# Fitting a nanobody to a bacterial VOC domain-containing protein

The site on this bacterial VOC domain-containing protein posed a mixed chemical problem. A loop offered backbone groups for hydrogen bonding, nearby strands carried methionines and other hydrophobic side chains, and charged residues lay among them.

Target sequence: MQIGTTSLLVDNQEKALQFYTELLGFNKKTDLMIGSDYRWLTVTASTAAGEVELLLQPMMFPEAKAYQETLYRVGSPFIAFRTANIQDDYERLKAAGVIFRMEPTKMEQGMVSSFFEDGCGNIIHLYQL

Starting nanobody: QVQLVETGGGLVQPGGSLRLSCTASGYKFEWFGHNWVRQAPGKGLEWLSGIAPFNGYTYYVDSVKGRFTISRDNAKNTLYLQMNSLQPDDTAVYFCARAFFLGHIVIFDYWGQGTQVTVSS

A model of the two together, with the target as the first chain:
Amino acid sequence: MQIGTTSLLVDNQEKALQFYTELLGFNKKTDLMIGSDYRWLTVTASTAAGEVELLLQPMMFPEAKAYQETLYRVGSPFIAFRTANIQDDYERLKAAGVIFRMEPTKMEQGMVSSFFEDGCGNIIHLYQL
Amino acid sequence: QVQLVETGGGLVQPGGSLRLSCTASGYKFEWFGHNWVRQAPGKGLEWLSGIAPFNGYTYYVDSVKGRFTISRDNAKNTLYLQMNSLQPDDTAVYFCARAFFLGHIVIFDYWGQGTQVTVSS
Repeated sequence: MQIGTTSLLVDNQEKALQFYTELLGFNKKTDLMIGSDYRWLTVTASTAAGEVELLLQPMMFPEAKAYQETLYRVGSPFIAFRTANIQDDYERLKAAGVIFRMEPTKMEQGMVSSFFEDGCGNIIHLYQL
Repeated sequence: QVQLVETGGGLVQPGGSLRLSCTASGYKFEWFGHNWVRQAPGKGLEWLSGIAPFNGYTYYVDSVKGRFTISRDNAKNTLYLQMNSLQPDDTAVYFCARAFFLGHIVIFDYWGQGTQVTVSS
């Protein structure tokens, strides 16, 4: 058993796809219509086999929208991405126009953290161990 | 080095007002959440109010809503607590604390030394 898919709530799937592929450099993995109304849309951080797919999930319930809005309002990240070189990623992403809320900052116990917006309603925690 | 210093405590009569300040140094102030916590004599810590990192959303424990107002001035690296309609049971040491999210858990990683507020006739 493996974790194959995790989800991120987005306000607009096409906008999210553009951000995660063009700005973050992720790859579109799955893009299927299920029935007439649901787009199953995923991205991966690399093309390696067995990569976890990030589902760019529309908010289909008022409670899902309230959850995302609450996290954003209190400054809580929706999800965290680990990187081997946070400074290189920060410089590349900032130059690409990604809005950073916190630049790479060394925290206690040696973790380096940064926070950026995905433009889709979320704050993302980027960290290096 | 990260430092937080509370000022503005003192003696005030019941019904009076007081404004506490917490001046921060050693970090980018708006990147972190900030909170006021108090400890009455012989009691545990009581969280009162907080300001979220980044967008500055404010929140309060119900017992102080309408009497206390939290605010910040990012240019001055300063957190404030305006306290109105003070009563003797507001007597406590008041601390400011820096906060950040690790996942959905709020961590209070640095604290000031506290400032004494005494409400008595």

All structures and binding outcomes described here were computed, not measured. Numbering runs sequentially along each chain and follows no antibody scheme. Each mutant was built on and compared with the reference, the best design up to that point.

## Pro53 to Arg

Pro53, in the binder's CDR2, rested against target Gly75. With arginine there, predicted binding was essentially unchanged, and proline stayed. Arg53 hydrogen-bonded to the Gly75 backbone and reached target Phe115, but the cost of partly burying a charge may have cancelled these gains.

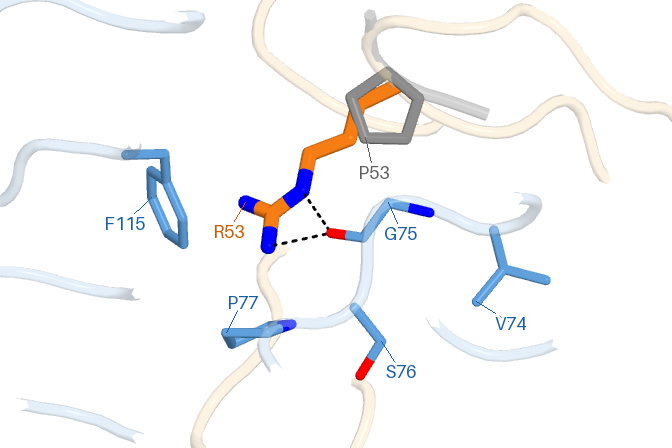
Pro53 to Arg near target Gly75 and Phe115, with the old side chain gray, the new one orange and target residues blue. Throughout, dashed lines are the polar contacts of just the one model drawn; the text follows the consensus of the predictions, so the two can differ.

## Trp31 to His, Asn55 to Tyr and His104 to Asp

Trp31 touched target residues Arg101 through Glu103, Asn55 bonded to the backbone of target Tyr72 and Arg73, and His104 bonded to target Tyr67 and Ser76. The mutant was predicted to bind far worse. It could not be placed reliably, and with all three CDRs altered, no single change could be blamed.

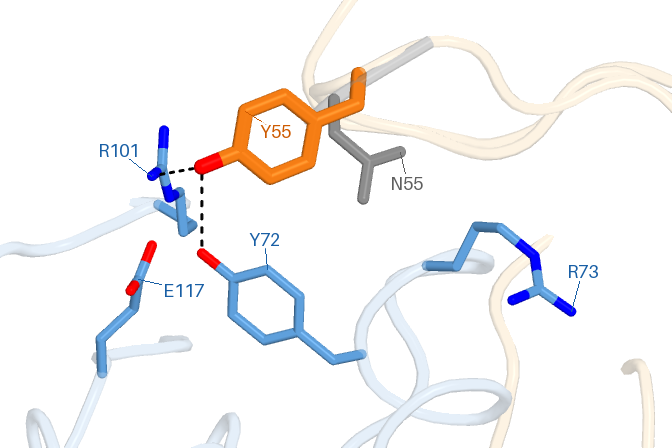
Asn55 to Tyr beside target Tyr72 and Arg73.

## Asn55 to Ser

Asn55 made its two backbone hydrogen bonds at the end of a target helix. Serine left the modelled interaction about as strong, so the reference stood. The shorter side chain kept the bond to target Arg73, suggesting that the one to Tyr72 was dispensable.

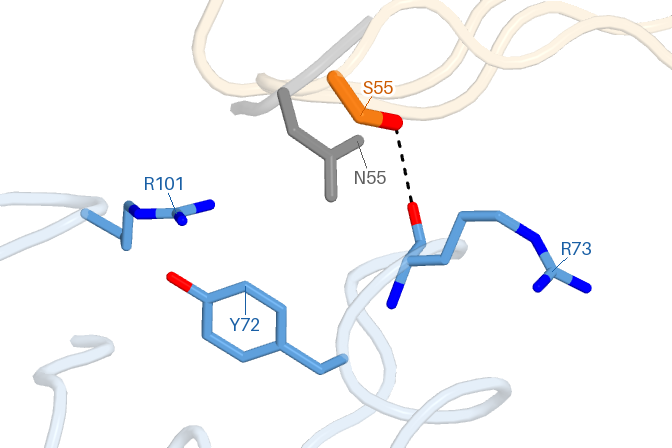
Asn55 to Ser with target Tyr72, Arg73 and Arg101.

## Ala52 to Phe, Phe54 to Glu and Phe101 to Leu

Ala52 touched target Val74, while Phe54 sat among target Gly75, Arg101, Phe115 and Ile123. In CDR3, Phe101 lay along the target from Val74 to Pro77. This mutant underperformed badly in silico. No dependable complex emerged, though crowding at position 52 and the loss of two rings were plausible causes.

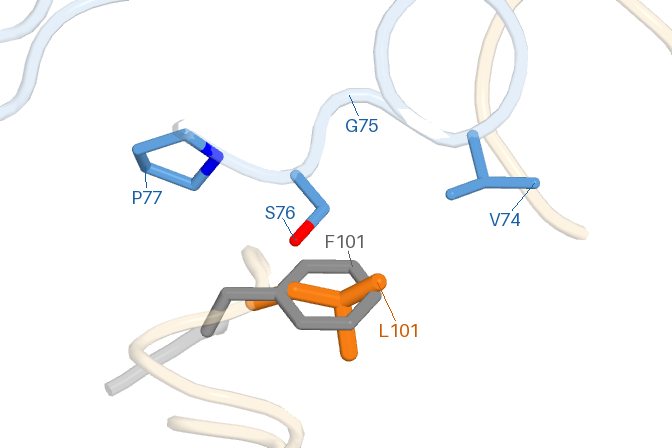
Phe101 to Leu against target Val74 through Pro77.

## Phe54 to Leu and Phe101 to Leu

Both binder rings met the target around Gly75. Exchanging them for leucines was computed to be strongly unfavorable. The binding geometry became uncertain, hinting that at least one position needed an aromatic ring's size or flatness as well as hydrophobicity.

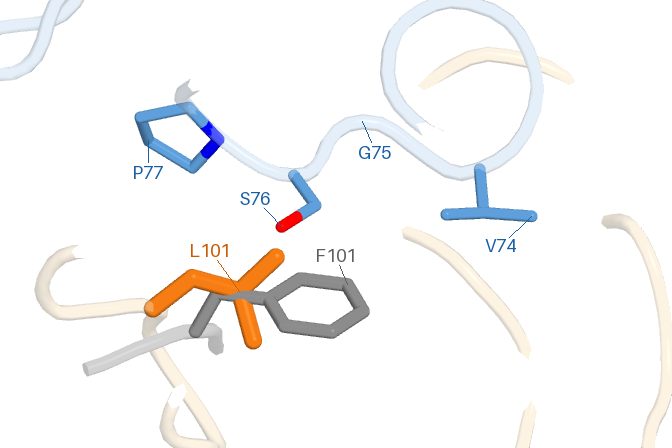
Phe101 to Leu near target Gly75, Ser76 and Pro77.

## Phe32 to Met

Phe32, in CDR1, leaned on target Met102 and Met107. With methionine, the modelled interaction got much weaker. There was no trustworthy arrangement to inspect, but a flexible chain may have supported the two target methionines less well than a rigid ring.

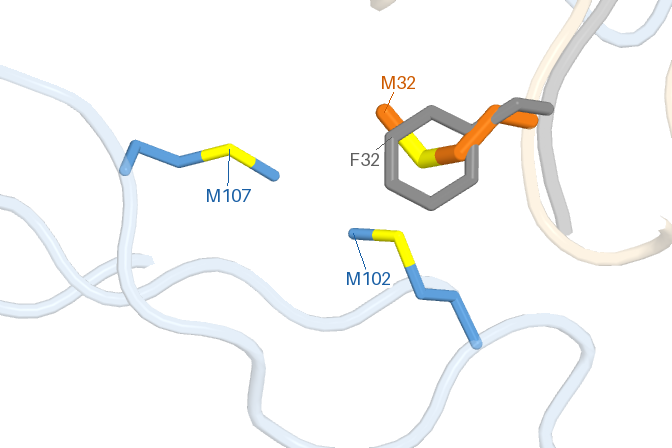
Phe32 to Met with target Met102 and Met107.

## Phe54 to Ser and Phe101 to Met

Phe54 reached the target's hydrophobic strand residues, and Phe101 covered its loop. Substituting serine and methionine was predicted to destabilize the complex. The nanobody again lacked a well-defined position, consistent with a need for one or both rings.

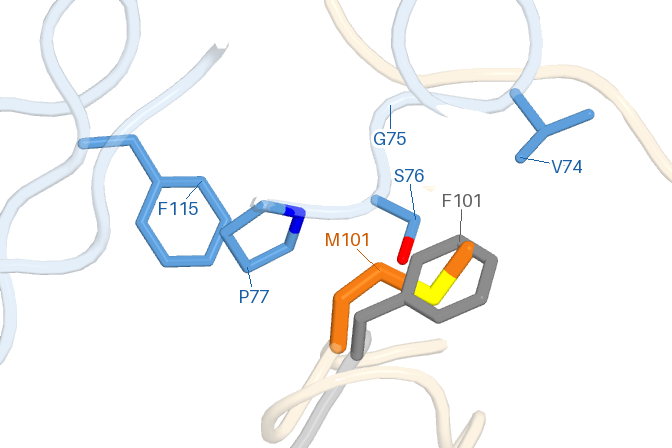
Phe101 to Met near target Val74, Pro77 and Phe115.

## Pro53 to Tyr

Pro53 had only target Gly75 as a partner. The tyrosine mutant was predicted to bind better and became the reference. Tyr53 hydrogen-bonded to the Gly75 backbone and lay against target Arg101 and Phe115, while binder Phe54 traded target Gly75 and Phe115 for Tyr72. Arginine had made similar contacts, so tyrosine's advantage may have been filling the space with a neutral ring.

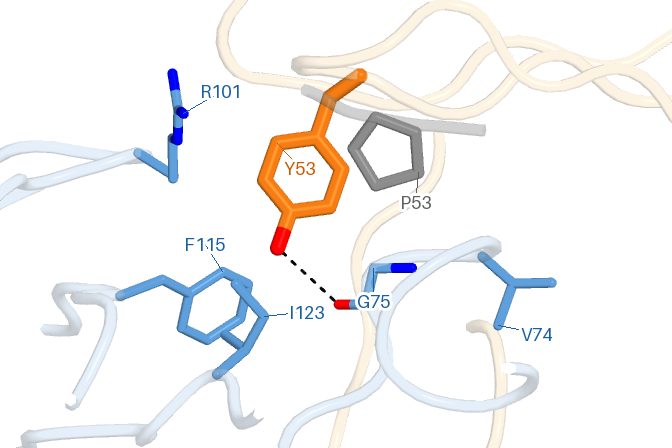
Pro53 to Tyr among target Gly75, Arg101 and Phe115.

## Tyr53 to Pro, Asn55 to Ser and Ala99 to Gln

Tyr53 bridged target Gly75, Arg101 and Phe115, Asn55 bonded to target Arg73, and Ala99 had no lasting target contact. The combination underperformed in silico. Ser55 kept its bond and Gln99 found no steady partner, but Pro53 only grazed the target, making the lost tyrosine the likeliest cause.

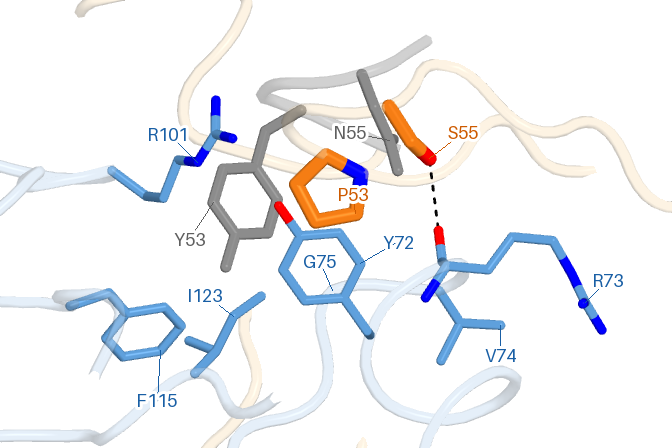
Tyr53 to Pro and Asn55 to Ser near target Arg73, Gly75 and Phe115.

## Phe100 to Met and Phe101 to Tyr

Phe100 rested on target Met107, and Phe101 on target Val74 through Pro77. Predicted binding fell sharply. Met100 still met Met107, and Tyr101 gained a bond to the Val74 backbone and contact with target Phe115, although binder His104 lost its bond to target Ser76. These contacts did not readily explain so large a drop.

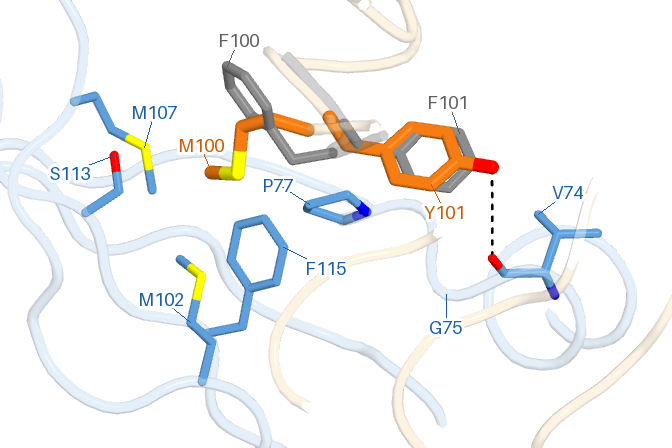
Phe100 to Met and Phe101 to Tyr with target Val74, Met107 and Phe115.

## Phe54 to Asp

Phe54 now contacted target Tyr72, Arg101 and Ile123. Aspartate was computed to be highly unfavorable. It formed a salt bridge with Arg101, but the ring's packing vanished, and binder Tyr53 lost its bond to target Gly75 and its contact with Phe115. An ion pair apparently could not replace that nonpolar surface.

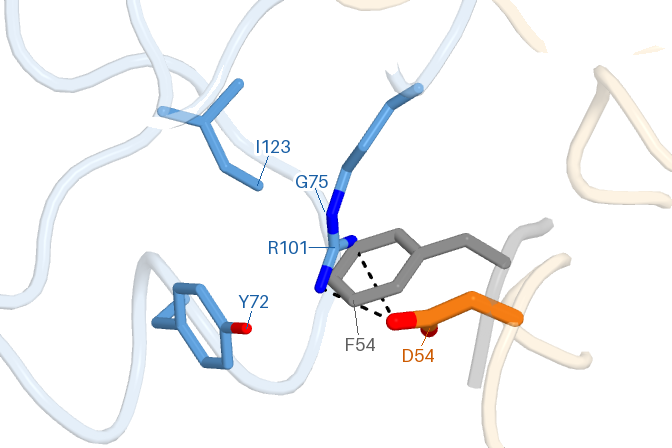
Phe54 to Asp among target Tyr72, Arg101 and Ile123.

## Trp31 to Tyr, Tyr57 to Lys and Gly103 to Leu

Trp31 covered target Met102 and Glu103, Tyr57 lay on target Arg73, and the Gly103 backbone bonded to target Ser76. Together the changes were predicted to destabilize the complex severely. Tyr31 and Leu103 kept their partners and added contacts, whereas Lys57 brought a positive charge close to Arg73. Repulsion was a reasonable suspect, though it was not tested alone.

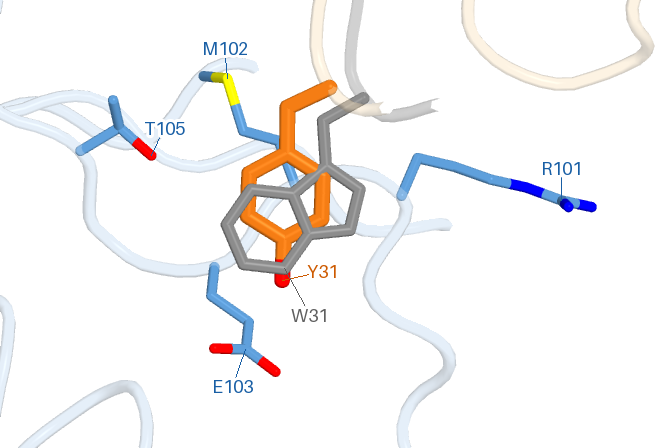
Trp31 to Tyr beside target Met102 and Glu103.

## Asn55 to Ser and Ala99 to Gln

Asn55 held the backbone of target Arg73, while Ala99 made no persistent contact. This mutant outperformed the reference in silico and replaced it. Ser55 preserved the bond and Gln99 gained no regular partner, leaving the benefit unexplained. The same pair had fared worse alongside Pro53, which again pointed to the value of Tyr53.

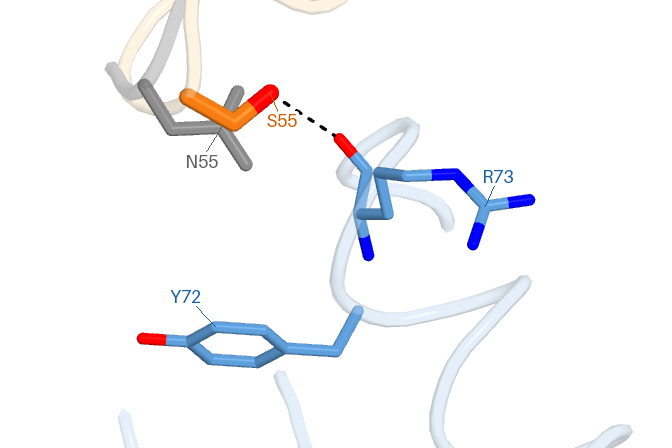
Asn55 to Ser next to target Tyr72 and Arg73.

## Leu102 to Arg, His104 to Gln and Phe108 to Leu

In CDR3, Leu102 brushed target Met111 and His125, His104 engaged target Tyr67, Leu71 and Ser76, and Phe108 had no stable target contact. The modelled interaction got stronger, and all three changes were carried forward. Gln104 kept Tyr67 and Leu71 and exchanged the Ser76 bond for bonds to the backbone of target Pro77 and Phe78. Arg102 and Leu108 made little or no contact, so glutamine's flexible amide, both donor and acceptor, was a plausible but unisolated contributor.

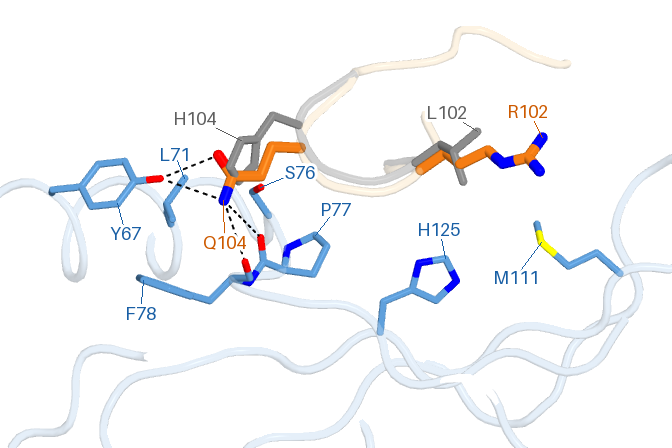
His104 to Gln and Leu102 to Arg with target Tyr67, Pro77, Phe78 and Met111.

## Tyr53 to Trp and Gly103 to Tyr

Tyr53 sat against target Gly75, Arg101 and Phe115, while Gly103 skimmed target Ser76, Pro77 and His125. The bulkier mutant was predicted to bind worse and was set aside. Trp53 added target Met102, and Tyr103 reached target Phe78 through Ala80. However, binder Phe32 lost Met102 and binder Phe100 lost target Met111 and Ser113, so the added bulk may have displaced existing packing.

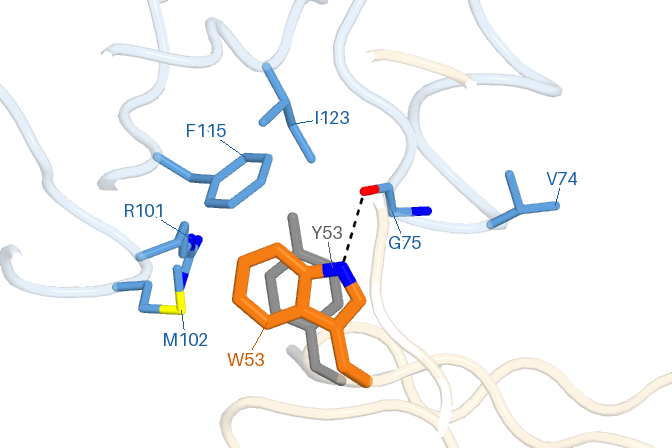
Tyr53 to Trp near target Gly75, Arg101, Met102 and Phe115.

## Tyr53 to Asn, Phe100 to Ile and Phe101 to Leu

Tyr53 and Phe101 both met target Gly75, and Phe100 spanned target Met107, Met111, Ser113 and Phe115. Replacing all three was computed to be very unfavorable. No reliable binding mode remained, probably because so much aromatic surface went at once.

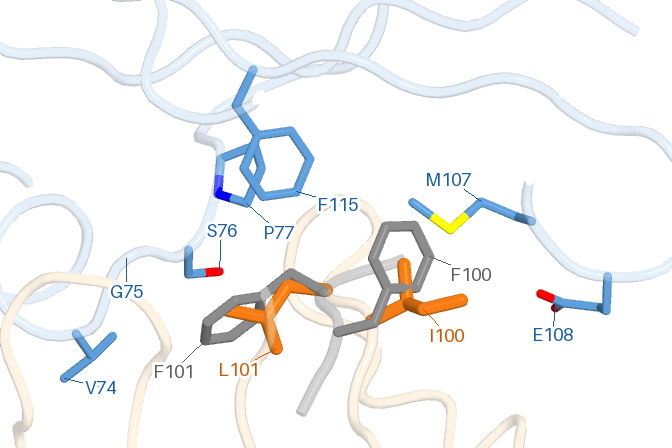
Phe100 to Ile and Phe101 to Leu near target Gly75, Pro77, Met107 and Phe115.

## The final design and what this target favors

The best design carried Pro53 to Tyr, Asn55 to Ser, Ala99 to Gln, Leu102 to Arg, His104 to Gln and Phe108 to Leu. It was predicted to bind far better than the starting nanobody, with a confidently modelled interface.

Final nanobody: QVQLVETGGGLVQPGGSLRLSCTASGYKFEWFGHNWVRQAPGKGLEWLSGIAYFSGYTYYVDSVKGRFTISRDNAKNTLYLQMNSLQPDDTAVYFCARQFFRGQIVILDYWGQGTQVTVSS

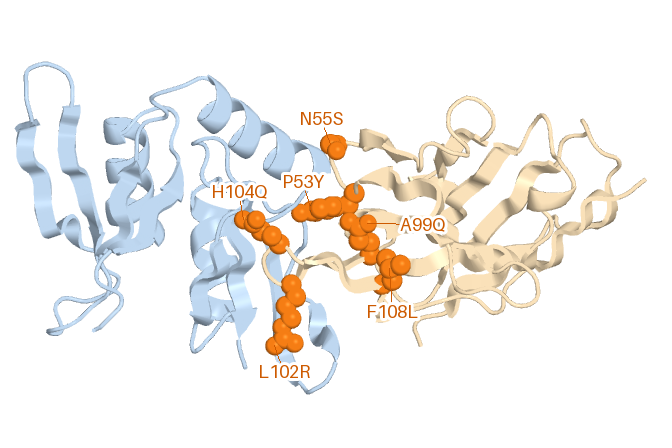
The final complex, with the target pale blue, the binder pale orange and side chains that differ from the start as orange spheres.

The predictions favored a largely aromatic binding face. Binder Tyr53 and Phe54 covered the patch around target Gly75, Arg101, Phe115 and Ile123, and binder Phe32 met target Met102. Single changes supported all three choices. Binder Phe100 on the target's strands and Phe101 along its loop also appeared worth keeping, as did Trp31 and Tyr57, although these were only changed in groups.

Around the rings, the predictions favored neutral polar side chains able to bond to target backbone, such as Ser55 and Gln104. They disfavored trading the central rings for aliphatic or acidic side chains, even to gain a salt bridge. More tentatively, they argued against positive charge beside target Arg73 and extra bulk at binder position 103. New contacts were no guarantee of better predicted binding, particularly when existing packing was lost.